Researcher: Which surface of the target, a hemerythrin-like domain-containing protein, does this minibinder cover?

The target sequence is: MDRNPLQGSVVPFAQRWHVIQEIDLIRLVQEHRRRLALCGQAEAMADALPDRPDASTMTLFLHALDTLVERGEQADGVYLEAMLSNGRADPLTDTLLDHVRHRHGADAAAARELVAAFAEADAFAAPETLGHMLRSFFNGCRRAVDFEQLAIIALAGHRLTPEARGLLVDALAGALYD

The starting binder, 69 residues long, is: DRLRYYLRLLQRRYLDFIADGPSNPESRERLRKAIRAFREFARDSDGSDDPEIAFILELADFMESVIDR

Co-folded model of the target and the binder:
């Protein structure tokens, strides 16, 4: 009556949610791509100084900076915490997340300063100052993205599916063209 | 930016190590070399007081512990 050959093959349920799938990474990688695209725009603008960009290029750049200011307080920290956390307090992870939040705040502050600088009628009168601000901004943002990706790879790399790993490898390959 | 170079090097070497498996001696040794190279860079930069270098050293220690398993 009680012949069930499947009783001995139960896989522990808790082991499955340590796996990071591509879908879990998509929003974070998309946000990183947006930040890197903005960095490319800032770098091109710095390289062109003292030449002014055309009005449509300037409008798109300022909009991207405003978006970073609005999103930098909310998005990346939540995605990183969800990905790195496994339901347990971990001092290294907690300290890393605090560092990331601080860096996002600094990047948002730098973006806000850029928006204010470009609002001045004589913004391009001091191209060395503007160039320094642009380079400080995009160097900081690029480091933040690279640090966050290293944290994921180092702390959760063994939990990545092949597809999730491929998404990160593609992100690195895209940066090689920059 | 020398720090970005090491960040990206460590990322690439650890991803290759994970993909190749812990018994692959080539990717394991490349990762060990990258970790040593970063530690030397961090040592040469000890006057900078950049807190991010300390975090990357902790991450490197974690990656090395996985190699040694």
């Amino acid at each position: 009556m009680d012949r069930n050959p499947l009783q001995g093959s139960v896989v522990p349920f808790a082991q499955r949610w340590h796996v990071i799938q591509e879908i879990d990474l998509i929003r974070l990688v998309q946000e990183h791509r947006r930040r890197l695209a903005l960095c490319g725009q800032a770098e091109a603008m710095a390289d062109a100084l003292p030449d002014r960009p055309d009005a449509s290029t300037m409008t798109l750049f300022l909009h991207a900076l405003d978006t970073l200011v609005e999103r930098g307080e909310q998005a990346d920290g939540v995605y990183l915490e969800a990905m790195l956390s496994n339901g347990r307090a971990d001092p290294l992870t907690d300290t890393l997340l605090d560092h990331v939040r601080h860096r996002h705040g600094a990047d948002a502050a730098a973006a806000r300063e850029l928006v204010a600088a470009f609002a001045e009628a004589d913004a391009f009168a001091a191209p060395e100052t503007l160039g320094h601000m642009l380079r400080s901004f995009f160097n900081g943002c690029r480091r933040a993205v690279d640090f966050e990706q290293l944290a994921i790879i180092a702390l959760a790399g063994h939990r990545l599916t092949p597809e999730a790993r491929g998404l990160l490898v593609d992100a690195l390959a895209g940066a090689l063209y920059d | 930016d020398r720090l970005r170079y090491y960040l990206r090097l460590l990322q690439r070497r650890y991803l290759d190590f994970i993909a190749d498996g812990p018994s692959n001696p080539e990717s394991r040794e490349r990762l060990r070399k990258a970790i040593r190279a970063f530690r030397e860079f961090a040592r040469d930069s000890d006057g900078s007081d950049d807190p991010e270098i300390a975090f990357i050293l902790e991450l490197a220690d974690f990656m090395e512990s996985v190699i040694d398993r």

Modeller: It covers a helical surface with a hydrophobic stretch, including target Leu96, Phe147, Leu150, Ile153 and Ala154, bordered by the polar His99, Arg143 and Asp146. The binder lays its first and third helices across it. All structures and changes in binding discussed here are computed, with no measurement to confirm them.

Researcher: What does Phe55→Leu do in the binder's third helix?

Modeller: Predicted binding is much stronger, and this candidate becomes the working design. Leucine sits against target Thr95, Leu96, His99 and Phe147, just as phenylalanine does. Since the partners are unchanged, they don't explain the gain. Perhaps a smaller, nonplanar hydrophobic side chain fits among them more comfortably than a rigid ring.

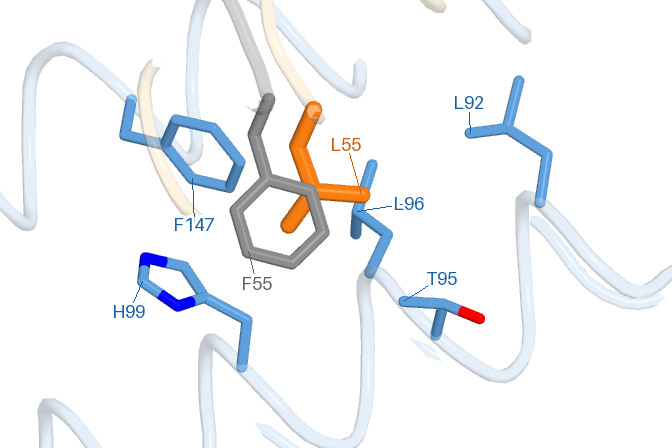
Phe55→Leu is shown with the old side chain gray, the new one orange, and target Leu92, Thr95, Leu96, His99 and Phe147 blue. Only one of the repeated predictions is pictured each time, with dashes for its possible hydrogen bonds; some don't hold up in repeat predictions, and the text doesn't count them.

Researcher: How about Leu3→Arg with Asp16→Gln, both in the first helix?

Modeller: The pair is predicted to be neutral and is not kept. Arginine preserves leucine's contact with target Arg143, though it brings two positive charges close together. Position 16 has no consistent partner either way. Elsewhere, binder Ile56 gains target Leu150, while binder Arg4 and Gln11 lose target Arg143 and Gln149, respectively.

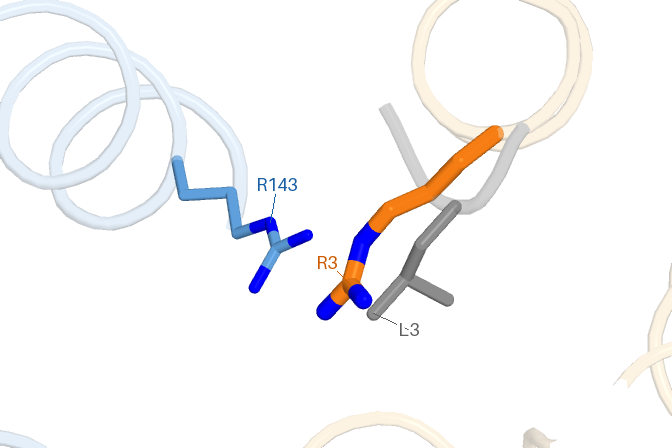
Leu3→Arg is shown beside target Arg143.

Researcher: And Glu52→Leu, in the third helix?

Modeller: It comes out far behind in the prediction, so glutamate stays. Glu52 hydrogen-bonds to target His99, forms a salt bridge with target Arg143 and rests against target Phe147. Leucine can make neither polar interaction, which plausibly accounts for the loss. The variant cannot be placed reliably, so its own contacts are unknown.

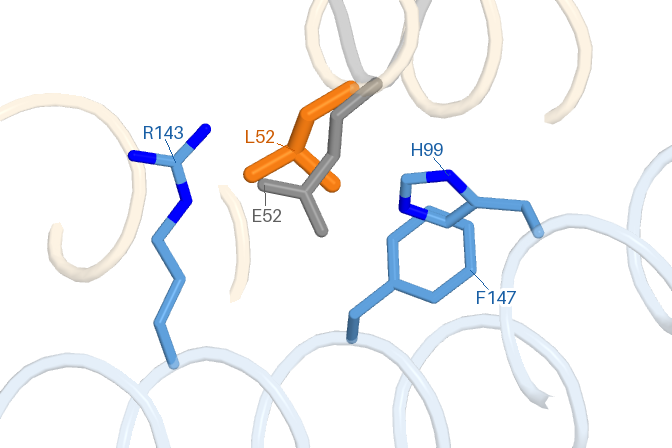
Glu52→Leu is overlaid on the earlier design's pose, with target His99, Arg143 and Phe147.

Researcher: What happens with Leu15→Ala in the first helix?

Modeller: Predicted affinity is much lower, and the mutation is dropped. In the working design, leucine lies against target Ile153 and Val169, whereas alanine's methyl group hardly reaches them. This hydrophobic patch seems to need a side chain long enough to span the gap.

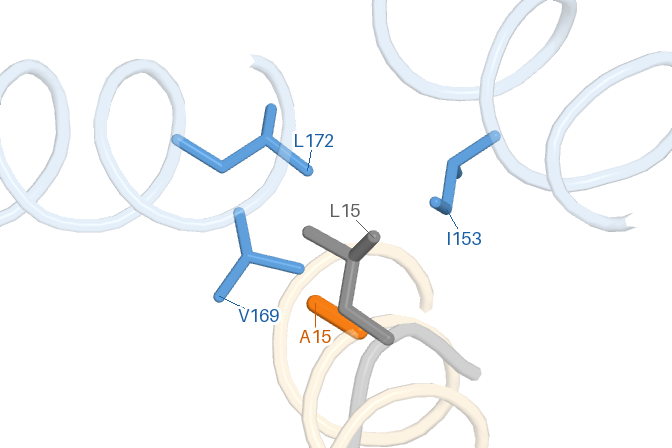
Leu15→Ala appears with target Ile153, Val169 and Leu172.

Researcher: What about Leu7→Thr together with Gln11→Ala, along the same helix?

Modeller: Together they are predicted to be beneficial, and both join Leu55 in the working design. Thr7 keeps leucine's contacts with target Asp146 and Leu150 but gives up Phe147. Ala11 loses glutamine's hydrogen bond to the backbone of target Asp146 and its contacts with Gln149 and Ile153, lying against Leu150 and Leu172. Among other shifts, target Leu150 trades binder Leu10 for Ile56.

Smaller side chains may let the helix settle better, even at the price of a hydrogen bond, but neither mutation can be credited alone.

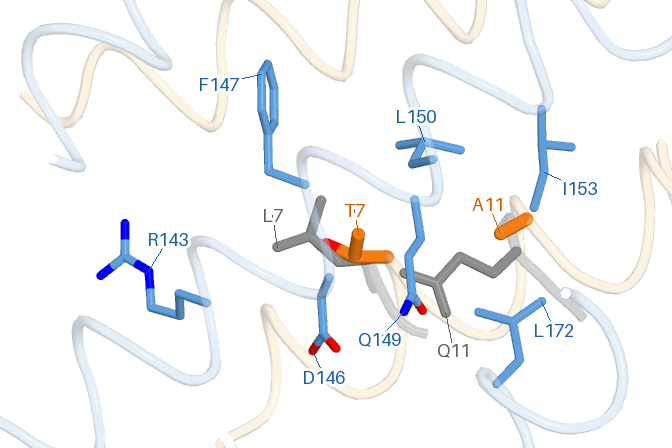
Leu7→Thr and Gln11→Ala are shown with target residues including Asp146, Phe147, Leu150, Ile153 and Leu172.

Researcher: How does Ala19→Glu fare, further along the first helix?

Modeller: Predicted binding is about the same, so alanine remains. Its simple contact with target Arg165 becomes a salt bridge. The charges match, but the cost of drawing them away from water may cancel their attraction.

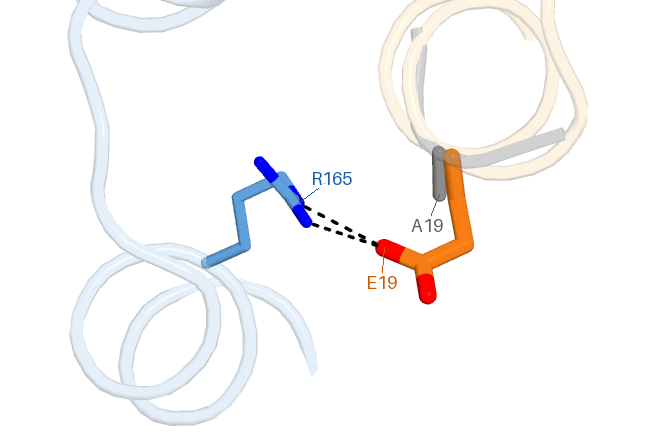
Ala19→Glu is drawn next to target Arg165.

Researcher: And Leu3→Ala, near the start of that helix?

Modeller: That is expected to make little difference and is not adopted. Leucine leans on target Arg143, which alanine only grazes. With arginine also tolerated here, this contact appears to contribute little.

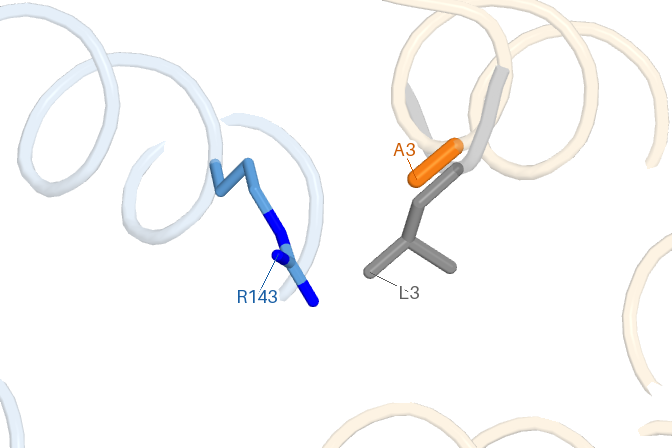
Leu3→Ala is shown with target Arg143.

Researcher: What does Arg12→Trp do in the first helix?

Modeller: It comes out level in the prediction, and Arg12 stays. Arginine just brushes target Val169 and Leu172, while tryptophan lies against both and adds Ala173. A large ring suits those nonpolar partners chemically, so the contacts don't explain why no gain follows.

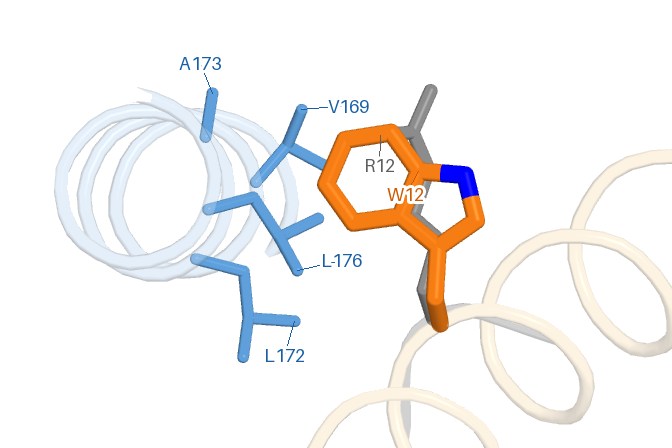
Arg12→Trp appears alongside target Val169, Leu172, Ala173 and Leu176.

Researcher: What about Val66→Ile in the third helix?

Modeller: Predicted affinity is essentially unchanged, so valine is retained. Neither side chain keeps in contact with the target, leaving the extra carbon no obvious job at the interface. Binder Arg8 gains a hydrogen bond to the backbone of target Ala171, without evident benefit.

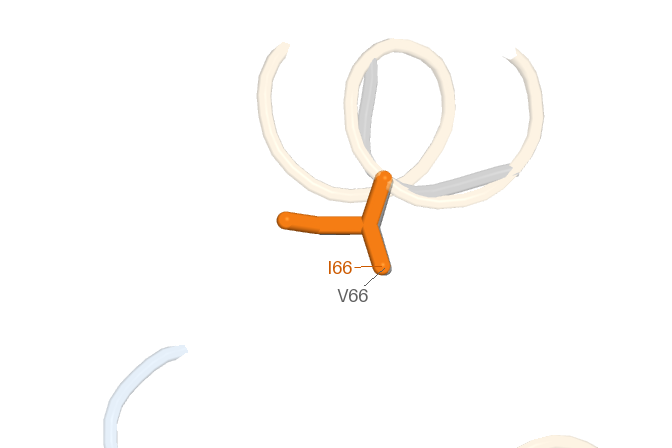
Val66→Ile is shown with no target residue near enough to draw.

Researcher: Suppose that helix takes Phe62→His and Met63→Ile together?

Modeller: This candidate is predicted to be neutral and is set aside. Phenylalanine contacts target Ala154 and Leu155; histidine keeps Leu155 and hydrogen-bonds to the backbone of Ala154. Isoleucine touches target Ala154 as methionine does. A ring and a sizeable hydrophobic side chain both remain, which may preserve the fit. Added contacts from binder Leu10, Ile18 and Leu59 do not tip the balance.

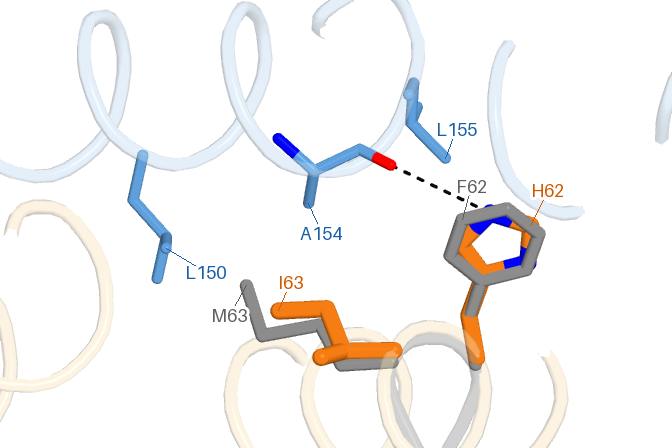
Phe62→His and Met63→Ile are drawn with target Leu150, Ala154 and Leu155.

Researcher: How do Thr7→Arg and Arg8→Ile fare in the first helix?

Modeller: They are expected to hurt binding badly, and neither is kept. Arg7 retains threonine's partners, target Asp146 and Leu150, and forms a salt bridge with Asp146, but it also presses against the positively charged target Arg143. At position 8, isoleucine exchanges arginine's contacts with target Asp146 and Leu172 for Ala175 and Leu176. Binder Leu3 and Arg4 also lose touch with target Arg143 and Arg142, respectively.

Crowding and repulsion at position 7 could be responsible, but so could the removal of Arg8.

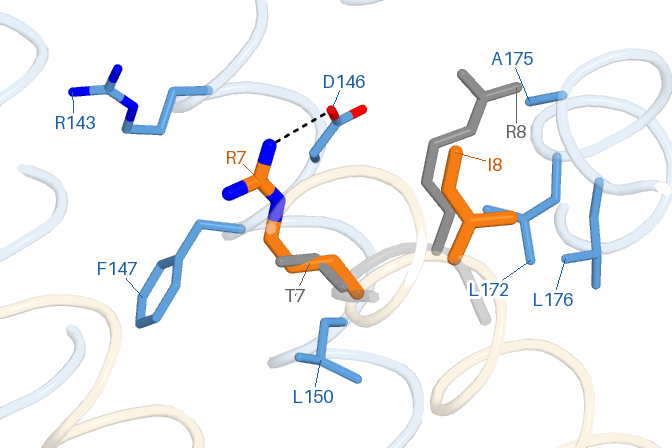
Thr7→Arg and Arg8→Ile appear with target residues including Arg143, Asp146, Leu150, Leu172, Ala175 and Leu176.

Researcher: And Ile18→Leu, also in the first helix?

Modeller: The prediction puts it even with the working design, which keeps isoleucine. Ile18 skims target Gly157 and His158, while leucine rests more fully on Gly157. Binder Leu59 gains target Ala154 and binder Ala19 loses target Arg165, so small adjustments may offset each other.

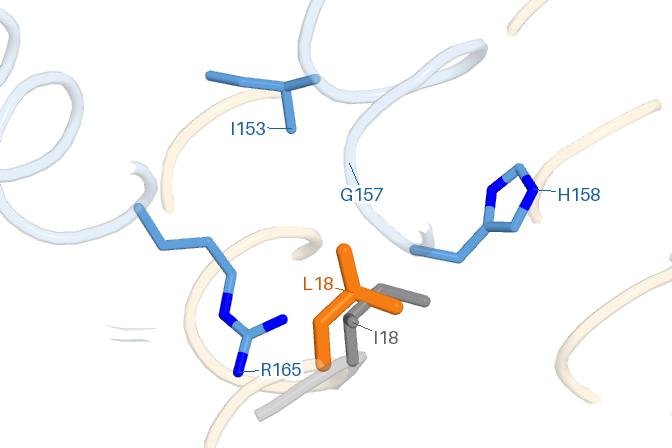
Ile18→Leu is shown near target Ile153, Gly157, His158 and Arg165.

Researcher: What does Pro25→Ile do in the second helix?

Modeller: It is expected neither to help nor to hurt, and proline stays. Replacing proline can alter backbone flexibility, but neither residue has a lasting target contact, which fits the lack of effect.

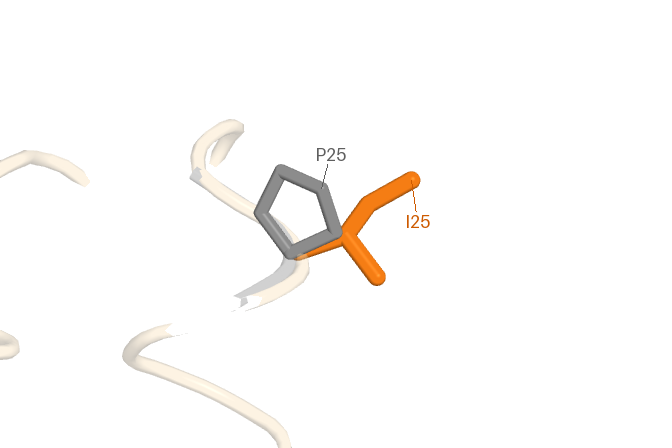
Pro25→Ile is drawn without target residues, as none lies close enough.

Researcher: What about Tyr14→Arg, back in the first helix?

Modeller: Predicted binding holds steady, and tyrosine is retained. Both residues lie against target Ile153 and Ala154, and arginine adds hydrogen bonds to their backbones. Its long carbon chain may stand in for the ring. Binder Leu10, Ile18 and Leu59 pick up contacts, while binder Ala19 loses target Arg165.

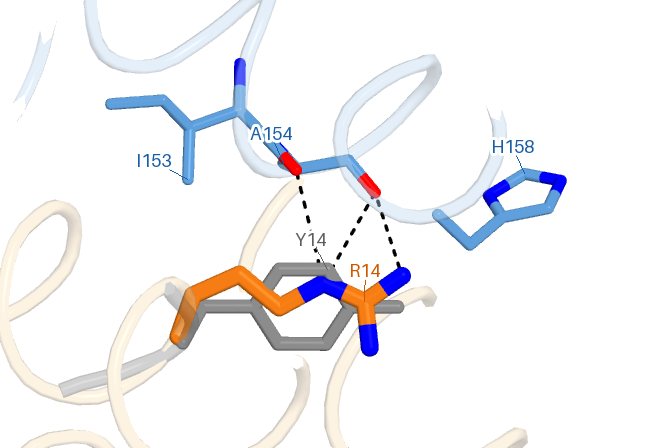
Tyr14→Arg appears beside target Ile153, Ala154 and His158.

Researcher: How does Glu52→Asp with Phe62→His compare, in the third helix?

Modeller: Predicted affinity is similar, so the working design stands. The shorter aspartate loses contact with target Phe147, but keeps the hydrogen bond to His99 and forms its salt bridge with target Arg103 instead of Arg143. Binder His62 again touches target Leu155 and bonds to the backbone of Ala154. Compared with Glu52→Leu, this suggests that an acidic group matters more at position 52 than exact length.

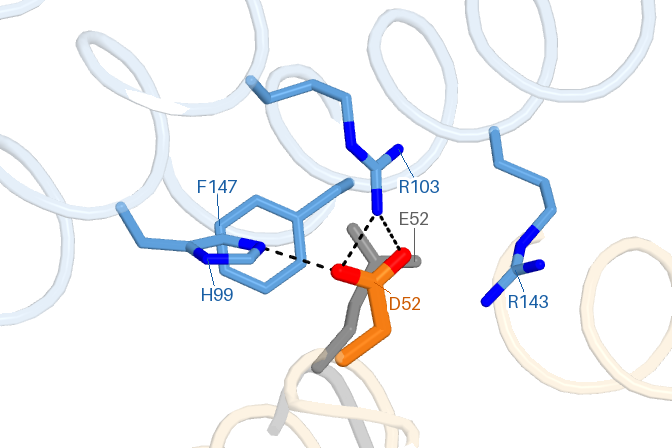
Glu52→Asp is shown with target His99, Arg103, Arg143 and Phe147.

Researcher: And Phe62→Val with Met63→Ala, in the same helix?

Modeller: The pair is predicted to be strongly deleterious and is discarded. The original side chains together cover target Ala154 and Leu155, but the variant's placement is too uncertain to describe new contacts. Since histidine and isoleucine are tolerated here, lost bulk is a reasonable guess, though the two mutations cannot be separated.

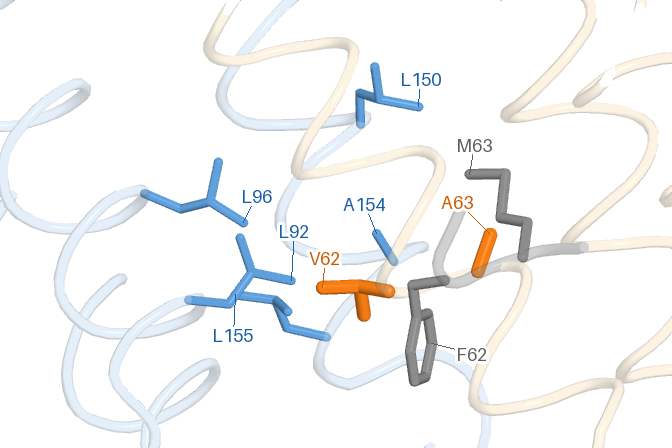
Phe62→Val and Met63→Ala are drawn with target Leu92, Leu96, Leu150, Ala154 and Leu155.

Researcher: Which design is best overall?

Modeller: The one carrying Phe55→Leu, Leu7→Thr and Gln11→Ala. It comes out far ahead of the start in the prediction, with a confidently modelled interface.

Its sequence is: DRLRYYTRLLARRYLDFIADGPSNPESRERLRKAIRAFREFARDSDGSDDPEIALILELADFMESVIDR

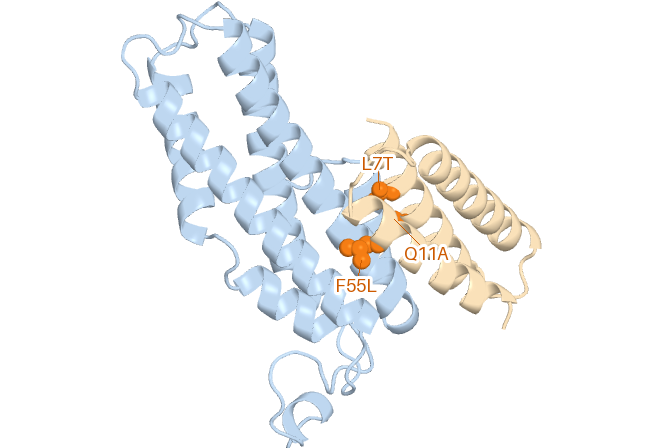
The whole final complex is shown with the target pale blue, the binder pale orange and the side chains that differ from the start as orange spheres.

Researcher: So what does this target want from a binder?

Modeller: The predictions favor well-sized hydrophobic side chains beside an acidic anchor. On the binder's third helix, that means leucine over phenylalanine at 55, facing target Leu96 and Phe147, and an acid at 52 to meet target His99 and a nearby arginine. They also favor keeping a ring at 62 together with a substantial hydrophobic residue at 63. Binder Ile56 and Leu59 add nonpolar contacts, while Arg4 and Asp50 pair with target Asp146 and Arg143, though no candidate tests those positions.

On the first helix, the predictions favor leucine's reach at 15, toward target Ile153 and Val169, and the small pair Thr7 and Ala11 over target Leu150. Extra contacts from binder positions 12, 14 or 19 bring no predicted gain. The changes to avoid are replacing the acid at 52 with a hydrophobic residue, trimming 15 to alanine, shrinking 62 and 63 together, and combining arginine at 7 with isoleucine at 8.